Side-chain changes in a nanobody directed at an EthD family reductase

The target is an EthD family reductase from Catalinimonas.

Target sequence: MSKVVFIIFRKAGFSHEDCIAELRSDRHISIVSKVKGLNKEILNDVKPNANPNAPDAIGELWFDHDEAMTLAMSSPEMVAANEDASTFLDMEKTYAVMVDEYDNMG

Starting nanobody, numbered sequentially rather than by an antibody scheme: QVQLVESGGGSVQAGGSLRLSCAASGKTSSIKVMGWFRQAPGKEREGVAALLTGDGSTYYADSVKGRFTVSLDNAKNTVYLQMNSLKPEDTALYYCAAGLNEKGLYDFFILFLYWGQGTQVTVSA

Predicted starting complex, target first:
Amino acid sequence: MSKVVFIIFRKAGFSHEDCIAELRSDRHISIVSKVKGLNKEILNDVKPNANPNAPDAIGELWFDHDEAMTLAMSSPEMVAANEDASTFLDMEKTYAVMVDEYDNMG
Amino acid sequence: QVQLVESGGGSVQAGGSLRLSCAASGKTSSIKVMGWFRQAPGKEREGVAALLTGDGSTYYADSVKGRFTVSLDNAKNTVYLQMNSLKPEDTALYYCAAGLNEKGLYDFFILFLYWGQGTQVTVSA
């Protein structure tokens, strides 16, 4: 399985809690769930900390393999998800990366 | 608050050339990456080429390397796609796209927020 990791920063004027509420809203989830090939979505709500560079959340979208993930990221469904996200996220700071996962204890 | 308008599509025989243009308007100073995507009938949309507005770095899909060139005219806020040695498999609707953050650009793997309506390219055998 493959995943894309989103480093998520809230839009100016939103509190951390409001940003998390938007990410967890039925509206946003229903849009993201339409992304083709998506196996699961995980939201990591970043705990309070003193780091001024810390994101508000770390999102994970999981796919069967790299090709499915790459195609999904340019899909119309992902475009719609990014348009919705732009209403409550800082899209200049928010970014995504593909990752290889190593389970060092597995 | 960015609008993208593509032009330059059309029909050409295999081996021919076309140049696509994408004019950006609105808050264009916030754009950090511009790219070209395409979607052939019955296929998923795929990345073709991208350009970073800061340093001019370019990226290409393997299928178009050596044949396509992306470039930017900063004065006109216009990105171009020069397509040479066209093949029937290049037939597609071509989209211009723009993003506000260049982090994570790998195989066109960034958040493209703004998209054009597309311009048709048809390459006959």

All structures and binding effects described here are computed, and none has been tested by experiment.

1. L100I/G104R/F109Y is predicted to weaken binding greatly relative to the starting design, which remains the baseline. In the baseline's CDR3 loop, Leu100 rests on target Met91 and Glu92, Gly104 grazes target Ala96 and Val97, and Phe109 lies against target Val4, Met69, Met73 and Met98. The variant has no reliable bound model, and the three changes cannot be separated.

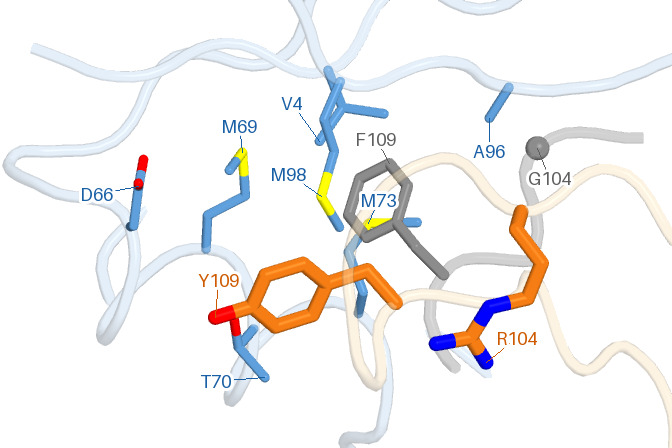
F109Y and G104R near target Val4, Met73, Ala96 and Met98, with old side chains gray, new ones orange and target residues blue. Only one of the repeated predictions is pictured each time, with dashes for its possible hydrogen bonds; a bond that most other predictions lack is treated as absent in the text.

2. For L100Y/N101I/Y106F, predicted binding is much weaker, and no dependable pose emerges. Baseline Asn101 hydrogen-bonds to the target backbone at Glu92, Lys93 and Thr94, which an isoleucine side chain cannot do. That is a plausible cause, although the binder's contacts from Leu100 and from Tyr106, which lies on target Met98, are also at stake.

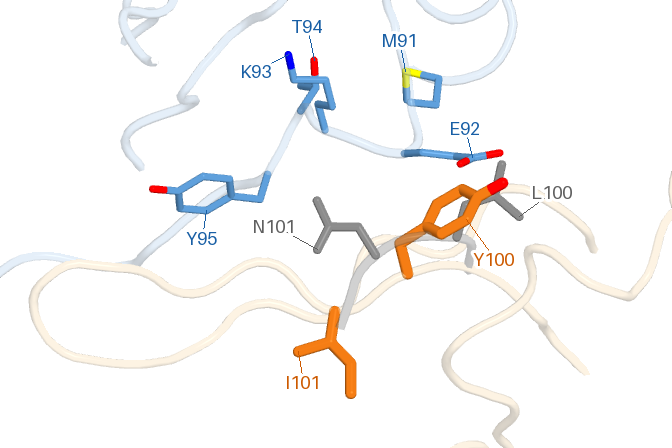
L100Y and N101I overlaid on the baseline pose, beside target Met91 through Tyr95.

3. Y106N/F112W is predicted to strengthen binding greatly and becomes the baseline. The smaller Asn106 keeps the binder's contact with target Met98. Where Phe112 only brushed target Asn82, Trp112 makes a backbone hydrogen bond to it, and framework Trp115 gains target Ser74. Other contacts lapse, including framework Arg45's backbone bond to target Ser74. The loop may settle differently, but neither change can be credited alone.

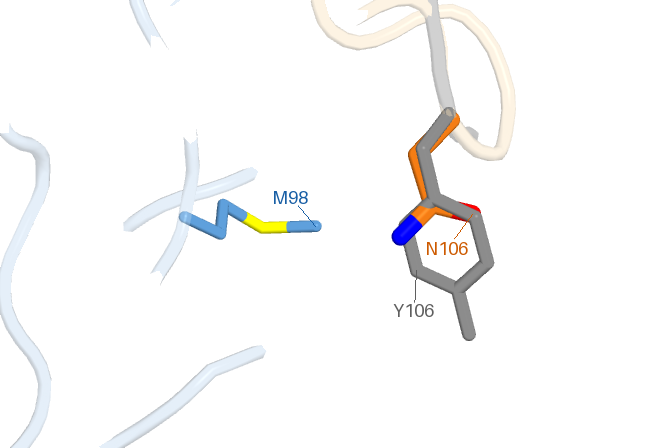
Y106N beside target Met98.

4. I110V/L111F/L113A is predicted to strengthen binding and is carried forward. Binder Phe111 keeps the leucine's contacts with target Phe6, Thr94 and Tyr95, gives up Ala96, and reaches Asn82 and Met91. Binder Ala113 retains target Met91 but releases Asn82, while Val110, like the isoleucine, hardly meets target Met73. In CDR1, Ser30 gains a hydrogen bond to target Glu92. The ring may fill space freed by the smaller alanine, though the changes are not tested separately.

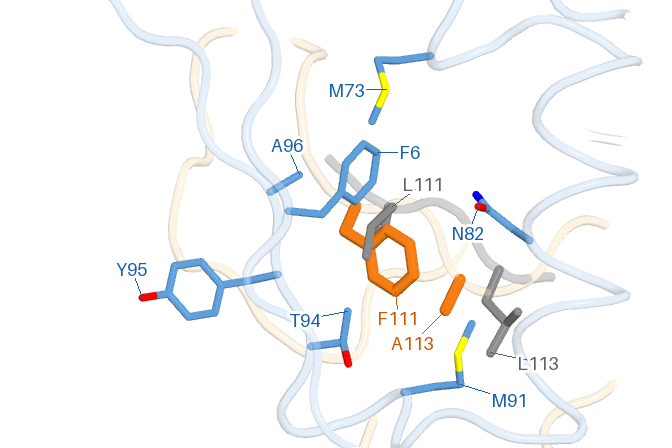
L111F and L113A with target Phe6, Asn82, Met91, Thr94 and Tyr95.

5. G104Q is predicted to weaken binding sharply. Unlike the glycine, binder Gln104 packs against target Val97 and Met98 and hydrogen-bonds to the Met98 backbone. However, binder Asn101 loses its bond to the target Lys93 backbone, and Asn106 leaves target Met98. The loop may need glycine's small size or backbone freedom more than it needs added contacts.

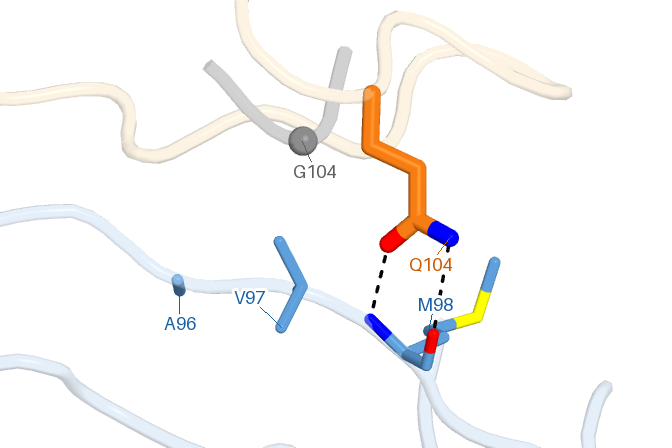
G104Q beside target Ala96, Val97 and Met98.

6. A large loss of predicted binding follows S30D/K103L/Y114E, which cannot be placed reliably on the target. Aspartate would put a negative charge where binder Ser30 hydrogen-bonds to target Glu92, suggesting repulsion. The variant also replaces Lys103, which lies on target Tyr95, and adds an acid at binder position 114, near target Ser86 and Met91, so the cause is unresolved.

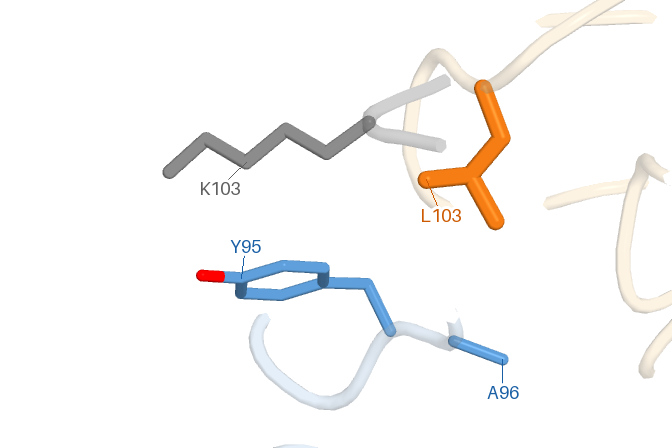
K103L overlaid on the baseline pose, near target Tyr95 and Ala96.

7. F111R is predicted to weaken binding severely, leaving no credible bound model. Binder Phe111 sits among target Phe6, Asn82, Met91, Thr94 and Tyr95. This partly nonpolar site accommodates both leucine and phenylalanine, and burying a charged guanidinium group there is probably costly.

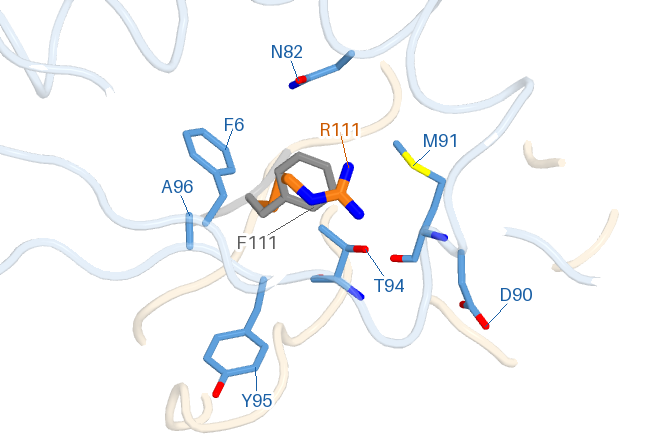
F111R overlaid on the baseline pose, among target Phe6, Asn82, Met91, Thr94 and Tyr95.

8. With G104L/V110P, binding is predicted to be far weaker and the pose is uncertain. Neither original binder residue makes much contact: Gly104 skims target Ala96 and Val97, and Val110 skims target Met73. Leucine adds bulk and proline restricts the backbone, so either could distort CDR3.

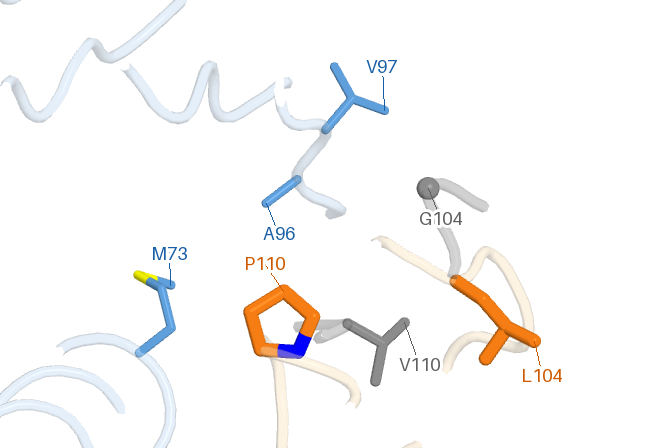
G104L and V110P near target Met73, Ala96 and Val97.

9. K103A is predicted to weaken binding greatly, and the variant lacks a trustworthy pose. Binder Lys103 lies against Tyr95 on a target strand. Alanine may be too short to maintain that contact with the aromatic residue.

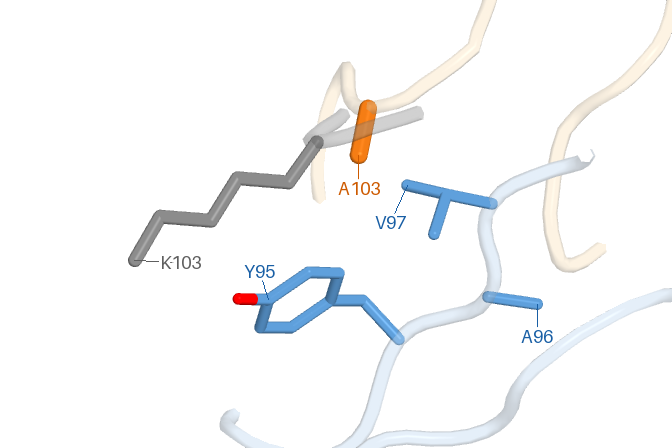
K103A near target Tyr95, Ala96 and Val97.

10. Predicted binding falls steeply with K103R/N106S/F109L. Binder Arg103 preserves the contact with target Tyr95, but Ser106 no longer holds target Met98. Binder Leu109 touches target Thr70 and Met98, abandoning the phenylalanine's contacts with Val4, Met73, Ala96 and Val97. Binder Ser30 also loses its bond to target Glu92. The reduced packing is a likely contributor, although no single change can be blamed.

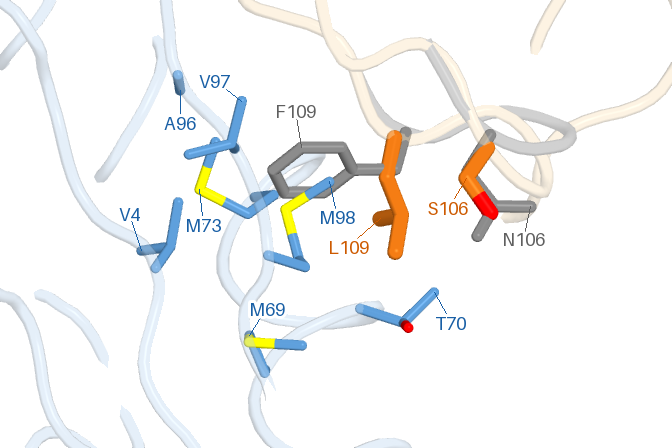
F109L and N106S with target Val4, Thr70, Met73, Ala96, Val97 and Met98.

11. G99A is predicted to strengthen binding and joins the baseline. Neither glycine nor alanine at this CDR3 position touches the target consistently. Nearby, binder Asn101 trades its hydrogen bond to the target Lys93 backbone for one to Thr94 and leaves Tyr95. The contacts do not clearly explain the gain, but alanine may steady the base of the loop.

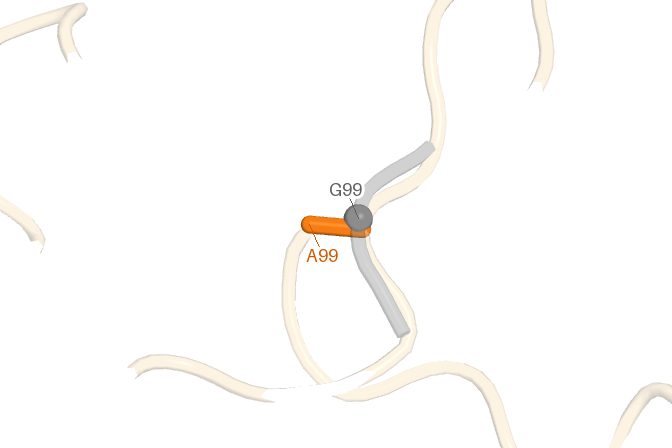
G99A, with no target residue close enough to be drawn.

12. F109M is predicted to weaken binding. Binder Met109 keeps target Met73 and Met98 and picks up Thr70, but loses Val4, Ala96 and Val97. Binder Asn101 also shifts its bond from target Thr94 back to Lys93. A flexible nonpolar chain apparently covers these strand residues less well than a flat ring does.

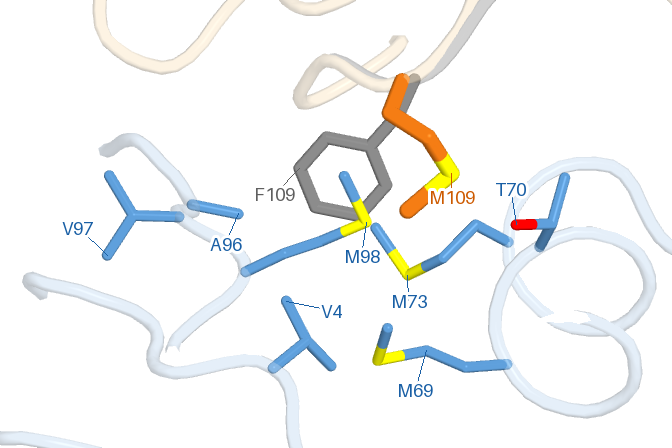
F109M among target Val4, Thr70, Met73, Ala96, Val97 and Met98.

13. N101L/F111Y/Y114K gives much weaker predicted binding and no settled pose. Leucine cannot reproduce binder Asn101's hydrogen bonds to the target backbone at Glu92 and Thr94. Tyrosine brings a hydroxyl into the site around target Phe6, and lysine replaces binder Tyr114, which now rests on target Met91. Any of these could contribute.

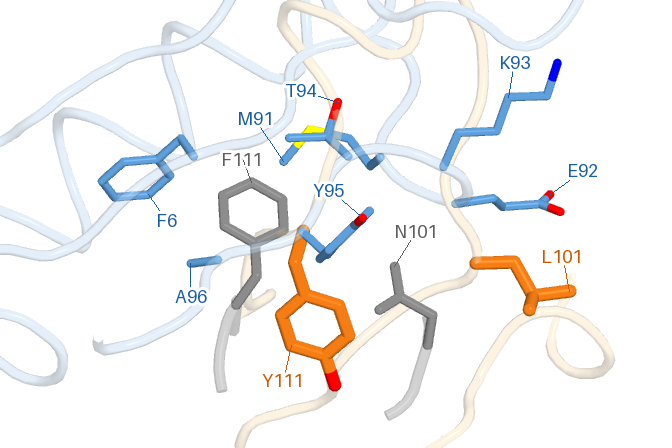
F111Y and N101L overlaid on the baseline pose, with target Phe6 and Met91 through Ala96.

14. F109L alone is predicted to weaken binding. Like methionine, binder Leu109 contacts target Thr70, Met73 and Met98 while missing Val4, Ala96 and Val97, and binder Asn106 also loses target Met98. Nonpolar character by itself seems insufficient at this position.

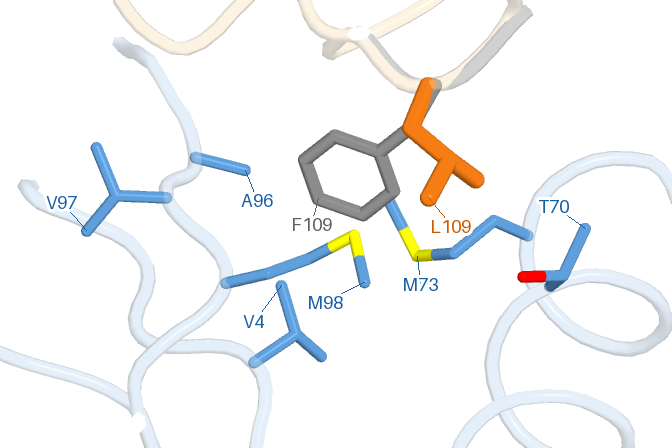
F109L with target Val4, Thr70, Met73, Ala96, Val97 and Met98.

15. Weaker binding is also predicted for F109I. Binder Ile109 touches the same target residues as the leucine. Binder Asn106 leaves target Met98 and Tyr114 leaves target Met91, and a regained backbone bond from framework Arg45 to target Ser74 does not compensate. Moving the side chain's branch point evidently does not restore the ring's reach.

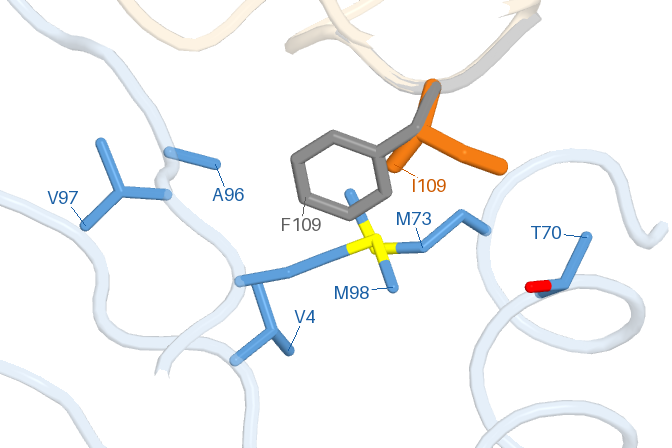
F109I beside target Val4, Thr70, Met73, Ala96, Val97 and Met98.

16. S30K/F111P/Y114R is predicted to weaken binding substantially. Binder Lys30 forms a salt bridge with target Glu92, but binder Lys27 loses its own, so the bridge merely changes hands. Binder Pro111 touches only target Tyr95 and Ala96, losing Phe6, Asn82, Met91 and Thr94. Binder Arg114 just grazes target Glu83, and both it and Ala113 are off target Met91. The lost nonpolar packing probably matters, though the changes are confounded.

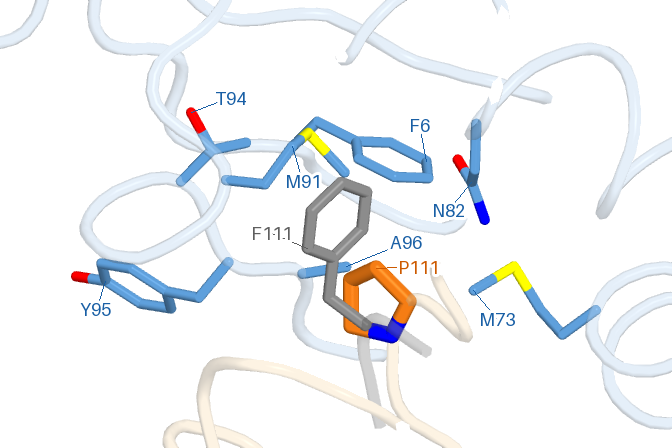
F111P with target Phe6, Asn82, Met91, Thr94, Tyr95 and Ala96.

17. F109Y on its own is predicted to weaken binding greatly. Binder Tyr109 hydrogen-bonds to target Thr70 and keeps Met98, but loses Val4, Met73, Ala96 and Val97. The hydroxyl appears to displace the ring from its nonpolar seat, at a greater predicted cost than any of the three aliphatic replacements.

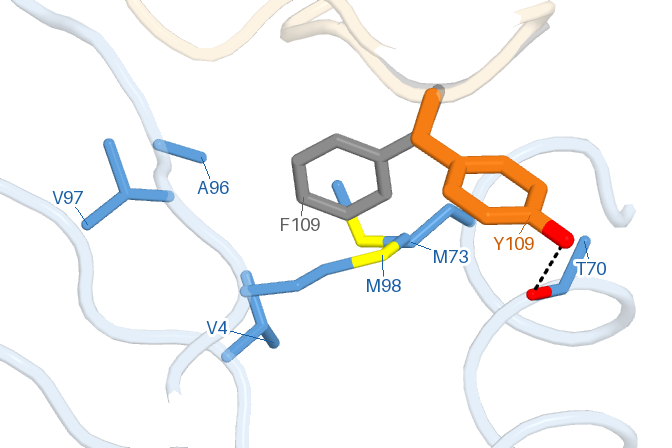
F109Y near target Val4, Thr70, Met73, Ala96, Val97 and Met98.

18. For L100Y/W112F, the prediction is a large weakening of binding. Binder Tyr100 still packs against target Met91 and Glu92, and Phe112 keeps the backbone hydrogen bond to target Asn82. With these interactions intact, the contacts explain neither the loss nor which change causes it.

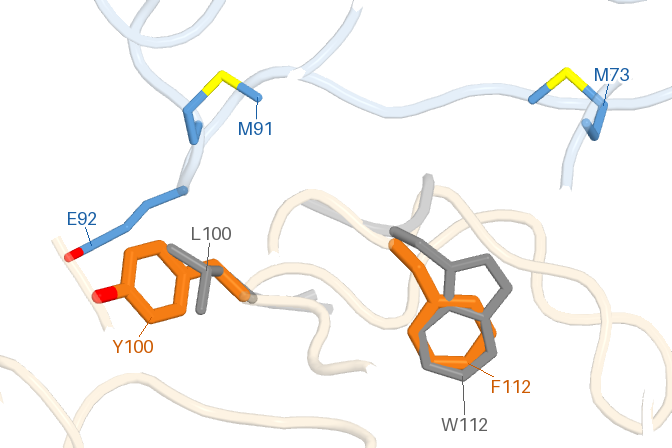
L100Y and W112F near target Met73, Met91 and Glu92.

19. K103N is predicted to leave binding essentially unchanged, and the baseline keeps its lysine. Binder Asn103 lies against target Tyr95 as the lysine does. Together with the alanine result, this suggests that the position needs a side chain that reaches the tyrosine but does not need a positive charge.

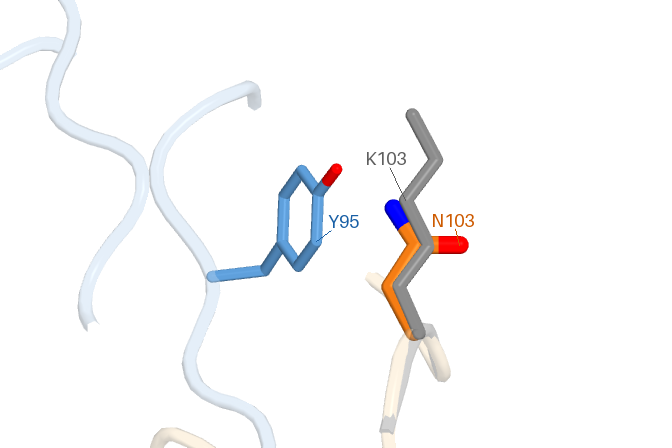
K103N beside target Tyr95.

The best design is variant 11, which carries G99A/Y106N/I110V/L111F/F112W/L113A. It has a confidently modeled interface and is predicted to bind much more strongly than the starting nanobody.

Final sequence: QVQLVESGGGSVQAGGSLRLSCAASGKTSSIKVMGWFRQAPGKEREGVAALLTGDGSTYYADSVKGRFTVSLDNAKNTVYLQMNSLKPEDTALYYCAAALNEKGLNDFFVFWAYWGQGTQVTVSA

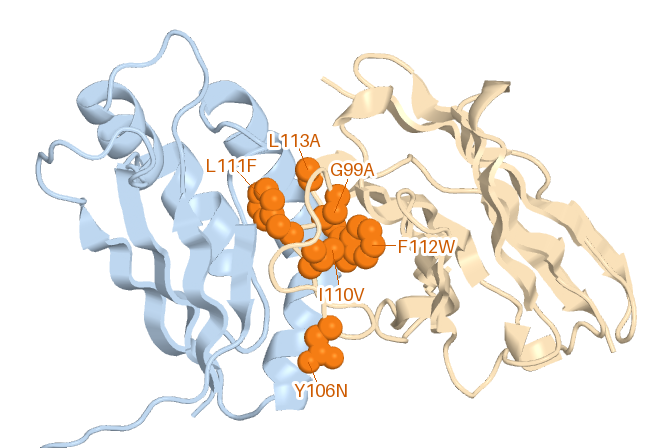
The final complex, with the target pale blue, the binder pale orange and side chains that differ from the start shown as orange spheres.

The predictions favor a CDR3 anchored by two phenylalanines. Binder Phe109 covers target Val4, Met73, Ala96, Val97 and Met98, and is preferred to methionine, leucine, isoleucine and especially tyrosine. Binder Phe111 fills the site formed by target Phe6, Asn82, Met91, Thr94 and Tyr95, where arginine is strongly disfavored.

Along the target's loop and adjoining strand, the favored binder has Leu100 on Met91 and Glu92, a hydrogen-bonding Asn101 against the backbone, lysine or asparagine at 103 on Tyr95, and Asn106 on Met98. Binder Lys27 and Ser30 offer positive and polar partners to target Glu92. Binder Trp112 meets target Asn82, and Ala113 and Tyr114 rest on target Met91, while framework Phe37, Glu44, Arg45 and Trp115 cover the helical surface at target Leu71, Ser74 and Val79. Away from direct packing, the models favor alanine at binder position 99 and glycine at 104.

The predictions argue against shortening binder residue 103 to alanine, adding bulk at 104, or exchanging nonpolar packing for a new hydrogen bond. Nonpolar residues at 101, an acid at 30, charges at 114 and prolines at 110 or 111 also appear unfavorable, although that evidence comes only from combined changes.